The starting design was a 93-residue minibinder that laid its fourth strand and first helix against a largely loop-built surface of a TNT domain-containing protein from Burkholderiaceae.

Target: MAGFGASKTVDVVSEAANSTSTSTAIQTYWPPNSGFFTQPVNQTLEAGTVVSRYGGFYDASGNFVDYGNFVAPADIPYGMRALPPGTDASKPLSVYQVVTPIQNVPTGPASPWFGELGLGTQHQLPLTIQDYLDSGALQLLNRTNPTK

Starting design: MKIRKKAILSSSQGLVSLELEWEDNILTIRFAGKTRTYPVDLSDIEEYHLEEAILKLVEVLAKRKGFSEEEIKRNLEIARKGVRDFLKEVYSQ

Predicted starting complex, target first:
């Protein structure tokens, strides 16, 4: 809990700063323990594994970019991912297949957070989605862009 | 079959129902008129972990509804008993 760092910036807290711009408020927005409900266990994601993620953005040139590193098994429903409200309306959903096994991946159930139950399996990849796409260790199967 | 449990929670602003329902591997949670459904595979989660997750969700929803910390503490004791009884039935089938 005490590990909330400067990466959760004053700008995120400054929207709340009209009433809650203290270090205590930082503690309440993002889930602790990297969003894991229990202590994660390292797993290998084997070739052929299909995962999905809500995330990434299109840069000014129209290229998809994703510097995140959390994925879930492709069939985990949105409410079990315990993501910030509106993520499914604002972020692309990308489905990837693992091509080269990915070692040492912390894995466990997502914490109940953001008004959702969570408990869906999540994987914290050691590198970013972009790194794995660049190396070919992940291959895009499908991307559904938000309609708004 | 369908398993249902209801608990009544109270705050200075009135009563709020918490309803839990299990049918066909779907957990339904109704709180303050809002319904949430979750396909839950019981082989993937221990009973005590599911109890804790439901209570954590109830805590968050009660905070959104304006319950004070004292009210939440008191009402979570009531909710825990209901959730525990509910899950005993769910995990026994």
């Amino acid at each position: 809990m005490a590990g909330f760092g400067a990466s959760k910036t004053v700008d995120v807290v400054s929207e709340a700063a009209n009433s809650t711009s203290t270090s205590t408020a930082i503690q309440t927005y993002w889930p602790p323990n990297s969003g894991f409900f229990t202590q994660p266990v390292n797993q290998t994601l084997e070739a052929g594994t299909v995962v999905s993620r809500y995330g990434g953005f299109y840069d000014a040139s129209g290229n998809f970019v994703d510097y995140g590193n959390f994925v879930a098994p492709a069939d985990i429903p949105y409410g079990m991912r315990a993501l910030p409200p509106g993520t499914d309306a604002s972020k692309p959903l990308s489905v990837y297949q693992v091509v080269t096994p990915i070692q040492n991946v912390p894995t466990g159930p997502a914490s109940p957070w953001f008004g959702e139950l969570g408990l869906g399996t999540q994987h914290q990849l050691p590198l970013t989605i972009q790194d794995y796409l660049d190396s070919g260790a992940l291959q895009l199967l499908n991307r559904t862009n938000p309609t708004k | 079959m369908k398993i249902r449990k209801k608990a009544i929670l109270s705050s200075s602003q009135g009563l709020v129902s918490l309803e839990l329902e299990w049918e066909d591997n779907i957990l339904t949670i109704r709180f303050a008129g809002k319904t949430r459904t979750y396909p839950v595979d019981l082989s993937d989660i221990e009973e005590y972990h599911l109890e804790e997750a439901i209570l954590k969700l109830v805590e968050v929803l009660a905070k959104r509804k304006g319950f004070s910390e004292e009210e939440i503490k008191r009402n979570l004791e009531i909710a825990r008993k209901g959730v525990r009884d509910f899950l005993k039935e769910v995990y026994s089938q």

From the strand, binder Y38 rested against target G79 and L117 and hydrogen-bonded to E116 and the L117 backbone. On either side, binder R36 bonded to the backbone of target G115, and binder P39 met target P77 and M80. The helix used H49, A53, K56 and L57 to cover target F37, T38, P112, G115 to L117, and L119, while binder R64 bonded to the backbone of target F114. All structures and outcomes here were computed, so experiments might show something different.

## Trial 1: I54A

I54A was predicted to impair binding. Isoleucine and alanine both only grazed target L117, so the contacts did not explain the loss. The larger side chain may have supported the helix within the binder's own fold.

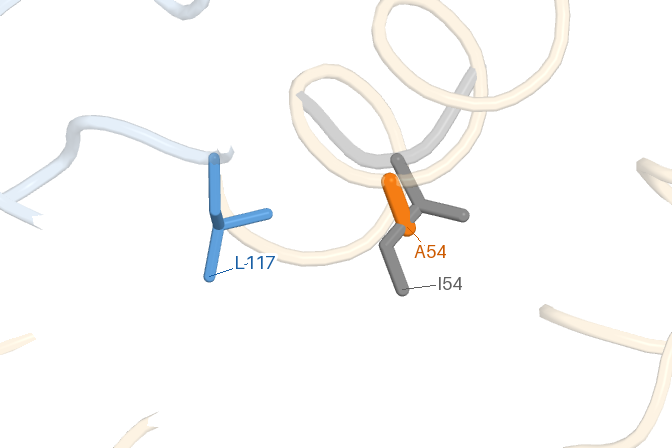
I54A beside target L117, with the old side chain in gray, the new one in orange and the target in blue. Only one of the repeated predictions is pictured each time, with dashes for its possible hydrogen bonds; only those that persist from model to model count as bonds in the text.

## Trial 2: Y38M

With Y38M, the modelled interface deteriorated sharply, and the binder could no longer be placed reliably. Methionine is hydrophobic, but it lacks both the flat ring and the hydroxyl of a tyrosine that had lain against target G79 and L117 and made hydrogen bonds there.

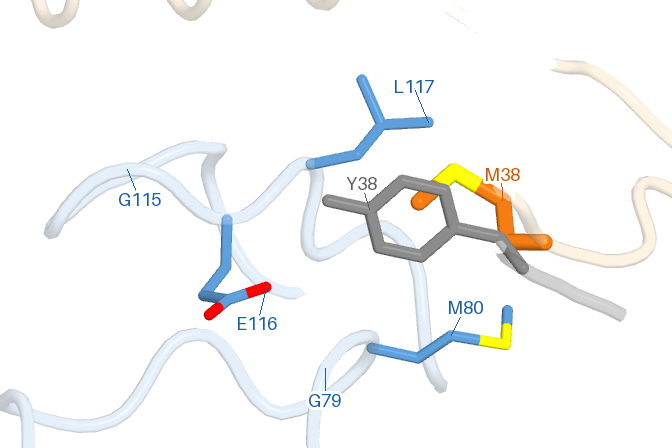
Y38M with target G79, M80, G115, E116 and L117.

## Trial 3: R64Y

R64Y was predicted to be harmless, though no better, and was not kept. Arginine's hydrogen bond to the backbone of target F114 gave way to tyrosine leaning on the same residue, apparently an even trade.

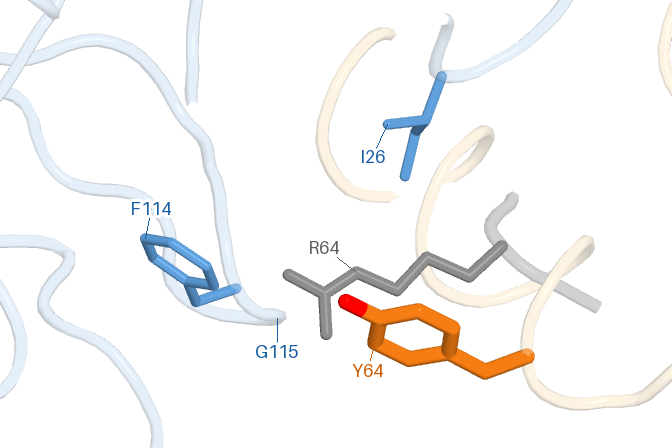
R64Y with target I26, F114 and G115.

## Trial 4: E52I

E52I was predicted to improve binding and became the incumbent. Glutamate had only brushed target F37, whereas isoleucine settled against it, and as the binder repositioned, its H49 reached F37 too. A branched hydrocarbon probably suited that phenyl ring better than a carboxylate, which is costly to shield from water.

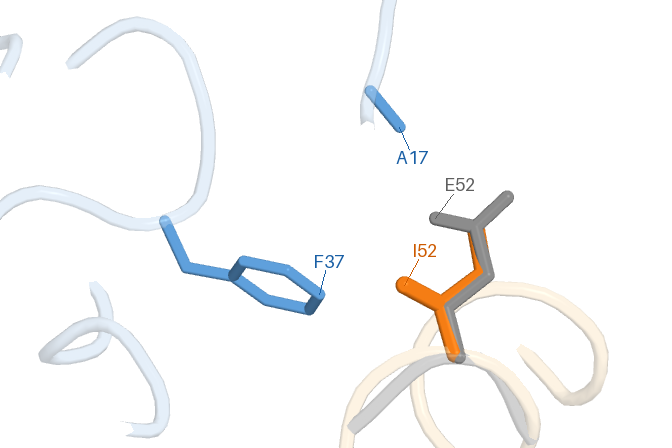
E52I with target A17 and F37, the old binder superposed on the new pose.

## Trial 5: L27G

L27G was far inferior by the score. The leucine, on the third strand, had made only glancing contact with target L117; glycine made no lasting contact, and the binder moved. So small a contact hardly accounted for the damage. More likely, glycine left a cavity and loosened the binder's sheet.

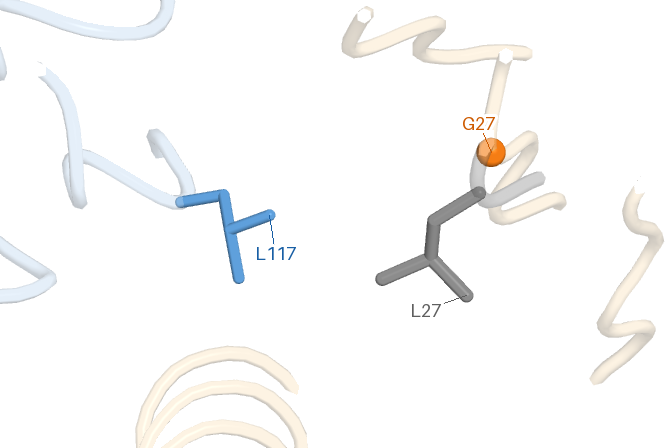
L27G near target L117.

## Trial 6: L57D

The substitution L57D was predicted to be harmful. Leucine had spanned target G115, E116 and L117, but aspartate kept only L117. In the altered pose, binder I29 reached target L117 and binder K56 and V60 reached target W113, without making up the loss. A negative charge was probably unwelcome between a leucine and an acidic residue.

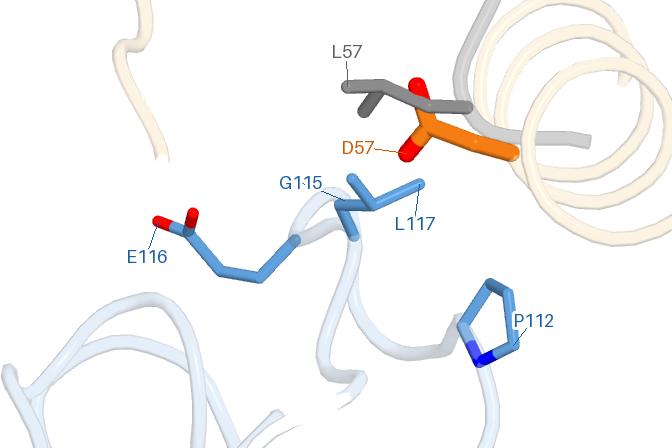
L57D with target P112, G115, E116 and L117.

## Trial 7: I54L

The modelled interface deteriorated with I54L. Leucine actually engaged target L117 more fully than isoleucine had, and the binder shifted. Since alanine had also done worse, this position seemed to depend on isoleucine's particular shape more than on contact with the target.

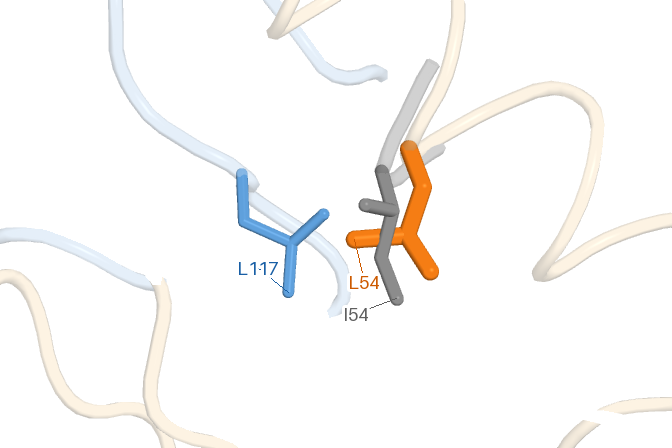
I54L beside target L117.

## Trial 8: L27A/Y38D/A53G

L27A/Y38D/A53G was predicted to impair binding severely, leaving no dependable pose. In the incumbent, binder L27 skimmed target L117, binder Y38 held target G79, M80, E116 and L117, and binder A53 sat against target F37, P112 and L119. Losing the tyrosine might have been enough, given trial 2, but the three effects could not be separated.

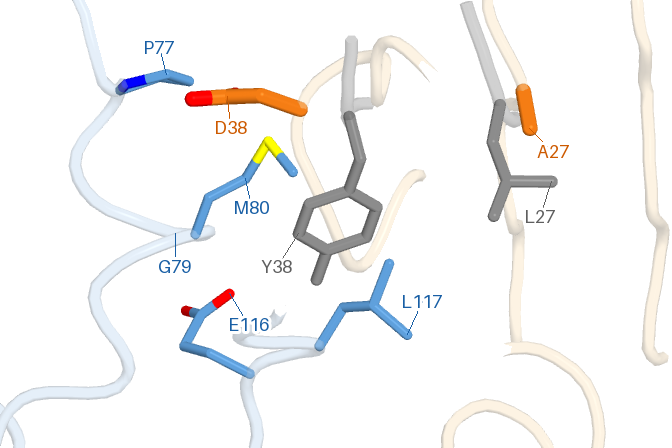
Y38D and L27A with target P77, G79, M80, E116 and L117, the variant superposed on the earlier pose.

## Trial 9: K56S

K56S came out inferior by the score, although serine, like lysine, touched target P112. The binder resettled, its R36 gaining a salt bridge to target E116 and its A53 exchanging target F37 for L117, while its L57 lost target L117. Lysine's long aliphatic stem may have helped hold the helix in position.

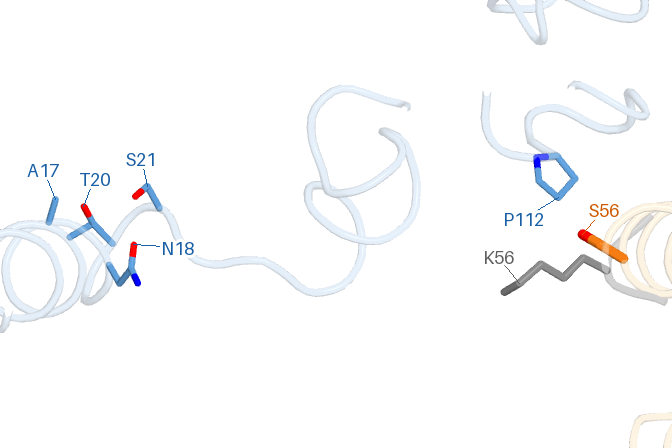
K56S with target A17, N18, T20, S21 and P112.

## Trial 10: R64V

R64V was predicted to weaken binding. The hydrogen bond to target F114 disappeared with nothing in its place, and as the binder moved, its A53 left target F37 and its L57 left target L117. Arginine and tyrosine could both reach F114; valine was presumably too short.

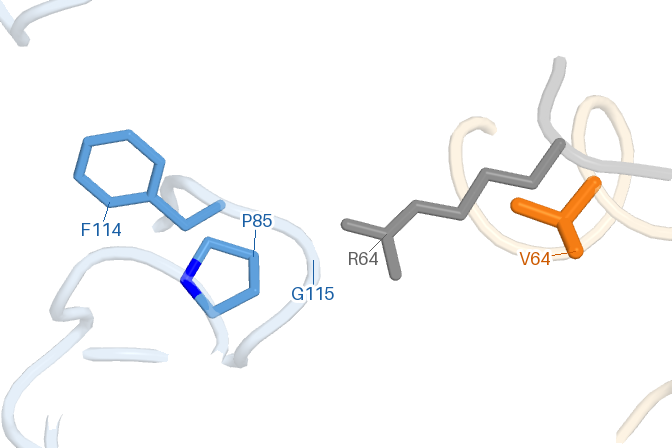
R64V with target P85, F114 and G115.

## Trial 11: Y38L

Y38L was predicted to be very harmful, and no trustworthy complex emerged. Leucine could reproduce neither tyrosine's hydrogen bonds to target E116 and L117 nor its broad face against G79, M80 and L117. As with methionine, hydrophobicity alone appeared insufficient, though neither trial distinguished the ring's contribution from the hydroxyl's.

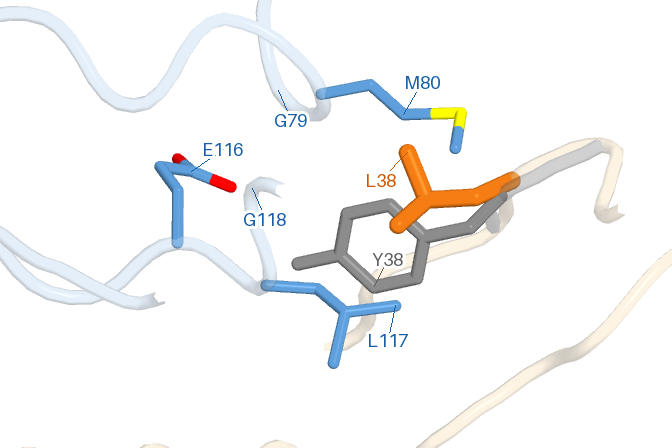
Y38L with target G79, M80, E116, L117 and G118, the variant superposed on the earlier pose.

## Trial 12: L57V

The modelled interface improved with L57V, which was carried forward. Valine kept leucine's contacts with target G115, E116 and L117, but the binder reseated. Its L27 and L50 closed on target L117, and its R36 formed a salt bridge with target E116. In exchange, binder P39, H49 and A53 let go of target M80, T38 and F37, respectively. A smaller side chain that stayed nonpolar, unlike aspartate, probably allowed a snugger fit around L117.

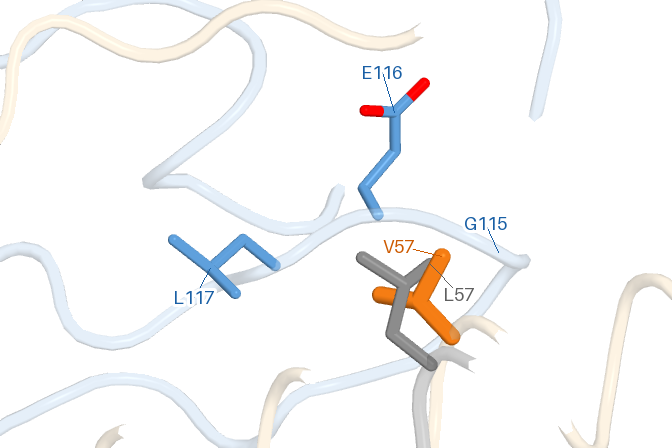
L57V with target G115, E116 and L117.

## Trial 13: K6E/R36K/D44E

K6E/R36K/D44E was superior by the score, and all three substitutions entered the incumbent. Binder positions 6 and 44 had no persistent contact with the target before or after. Lysine at 36 kept the salt bridge to target E116 but dropped arginine's hydrogen bond to the G115 backbone. The contacts did not explain the gain, and no single substitution could be credited.

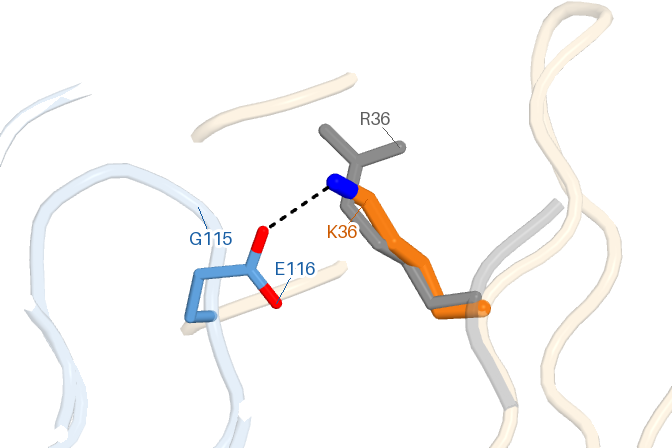
R36K with target G115 and E116.

## Trial 14: K36P/A53L/I54M

With K36P/A53L/I54M, the modelled interface deteriorated drastically and the binder's placement became uncertain. Proline removed the charge that had paired with target E116 and could have distorted the strand. Leucine may have crowded the space alanine occupied against target P112, L117 and L119, while methionine replaced an isoleucine that had already proved sensitive. Any of these could have contributed.

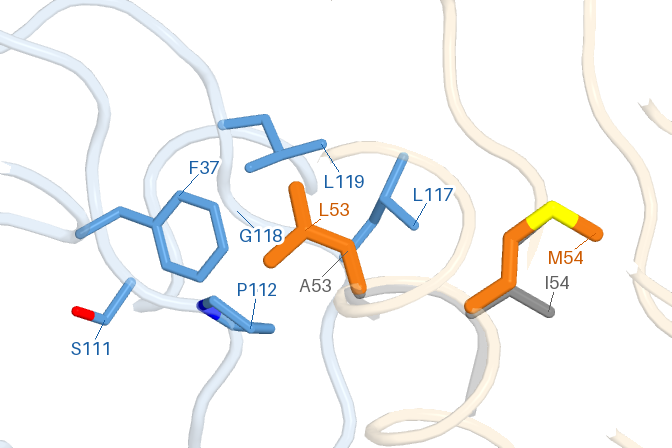
A53L and I54M with target F37, S111, P112, L117, G118 and L119, the variant superposed on the earlier pose.

## Trial 15: K5R

K5R left predicted binding essentially unchanged and was not kept. The pose moved, but neither basic side chain on the first strand made sustained contact with the target.

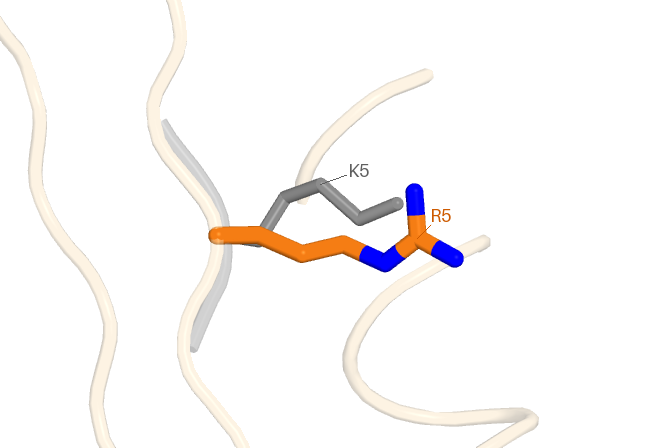
K5R with the old binder superposed on the new pose and no target residue near enough to draw.

## The final design and the target's preferences

The best design was the incumbent from trial 13, carrying K6E/R36K/D44E/E52I/L57V. It was far superior to the start by the score, and its interface was predicted with confidence.

Final design: MKIRKEAILSSSQGLVSLELEWEDNILTIRFAGKTKTYPVDLSEIEEYHLEIAILKVVEVLAKRKGFSEEEIKRNLEIARKGVRDFLKEVYSQ

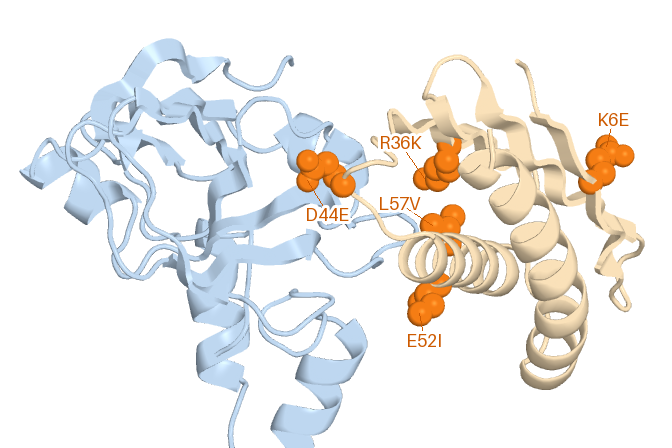
The final complex, with the target in pale blue, the binder in pale orange and side chains that differ from the start as orange spheres.

The predictions favored a binder built around target L117, enclosing it with tyrosine at 38 and nonpolar side chains at 27, 50, 53 and 57. Tyrosine also supplied hydrogen bonds to target E116 and the L117 backbone, and compact valine did best of the residues tried at 57. Around this centre, they favored isoleucine at binder position 52 against target F37, lysine at 56 against target P112 and W113, and a long side chain, arginine or tyrosine, at 64 to reach target F114. The best design also kept a positive charge at 36 opposite target E116 and a small alanine at 53, although neither position was tested alone.

The predictions argued against aliphatic replacements for binder Y38, an acid at 57, and short side chains at 56 or 64. They also discouraged stripping binder L27 to glycine or replacing I54, residues that mattered more than their light initial contacts suggested.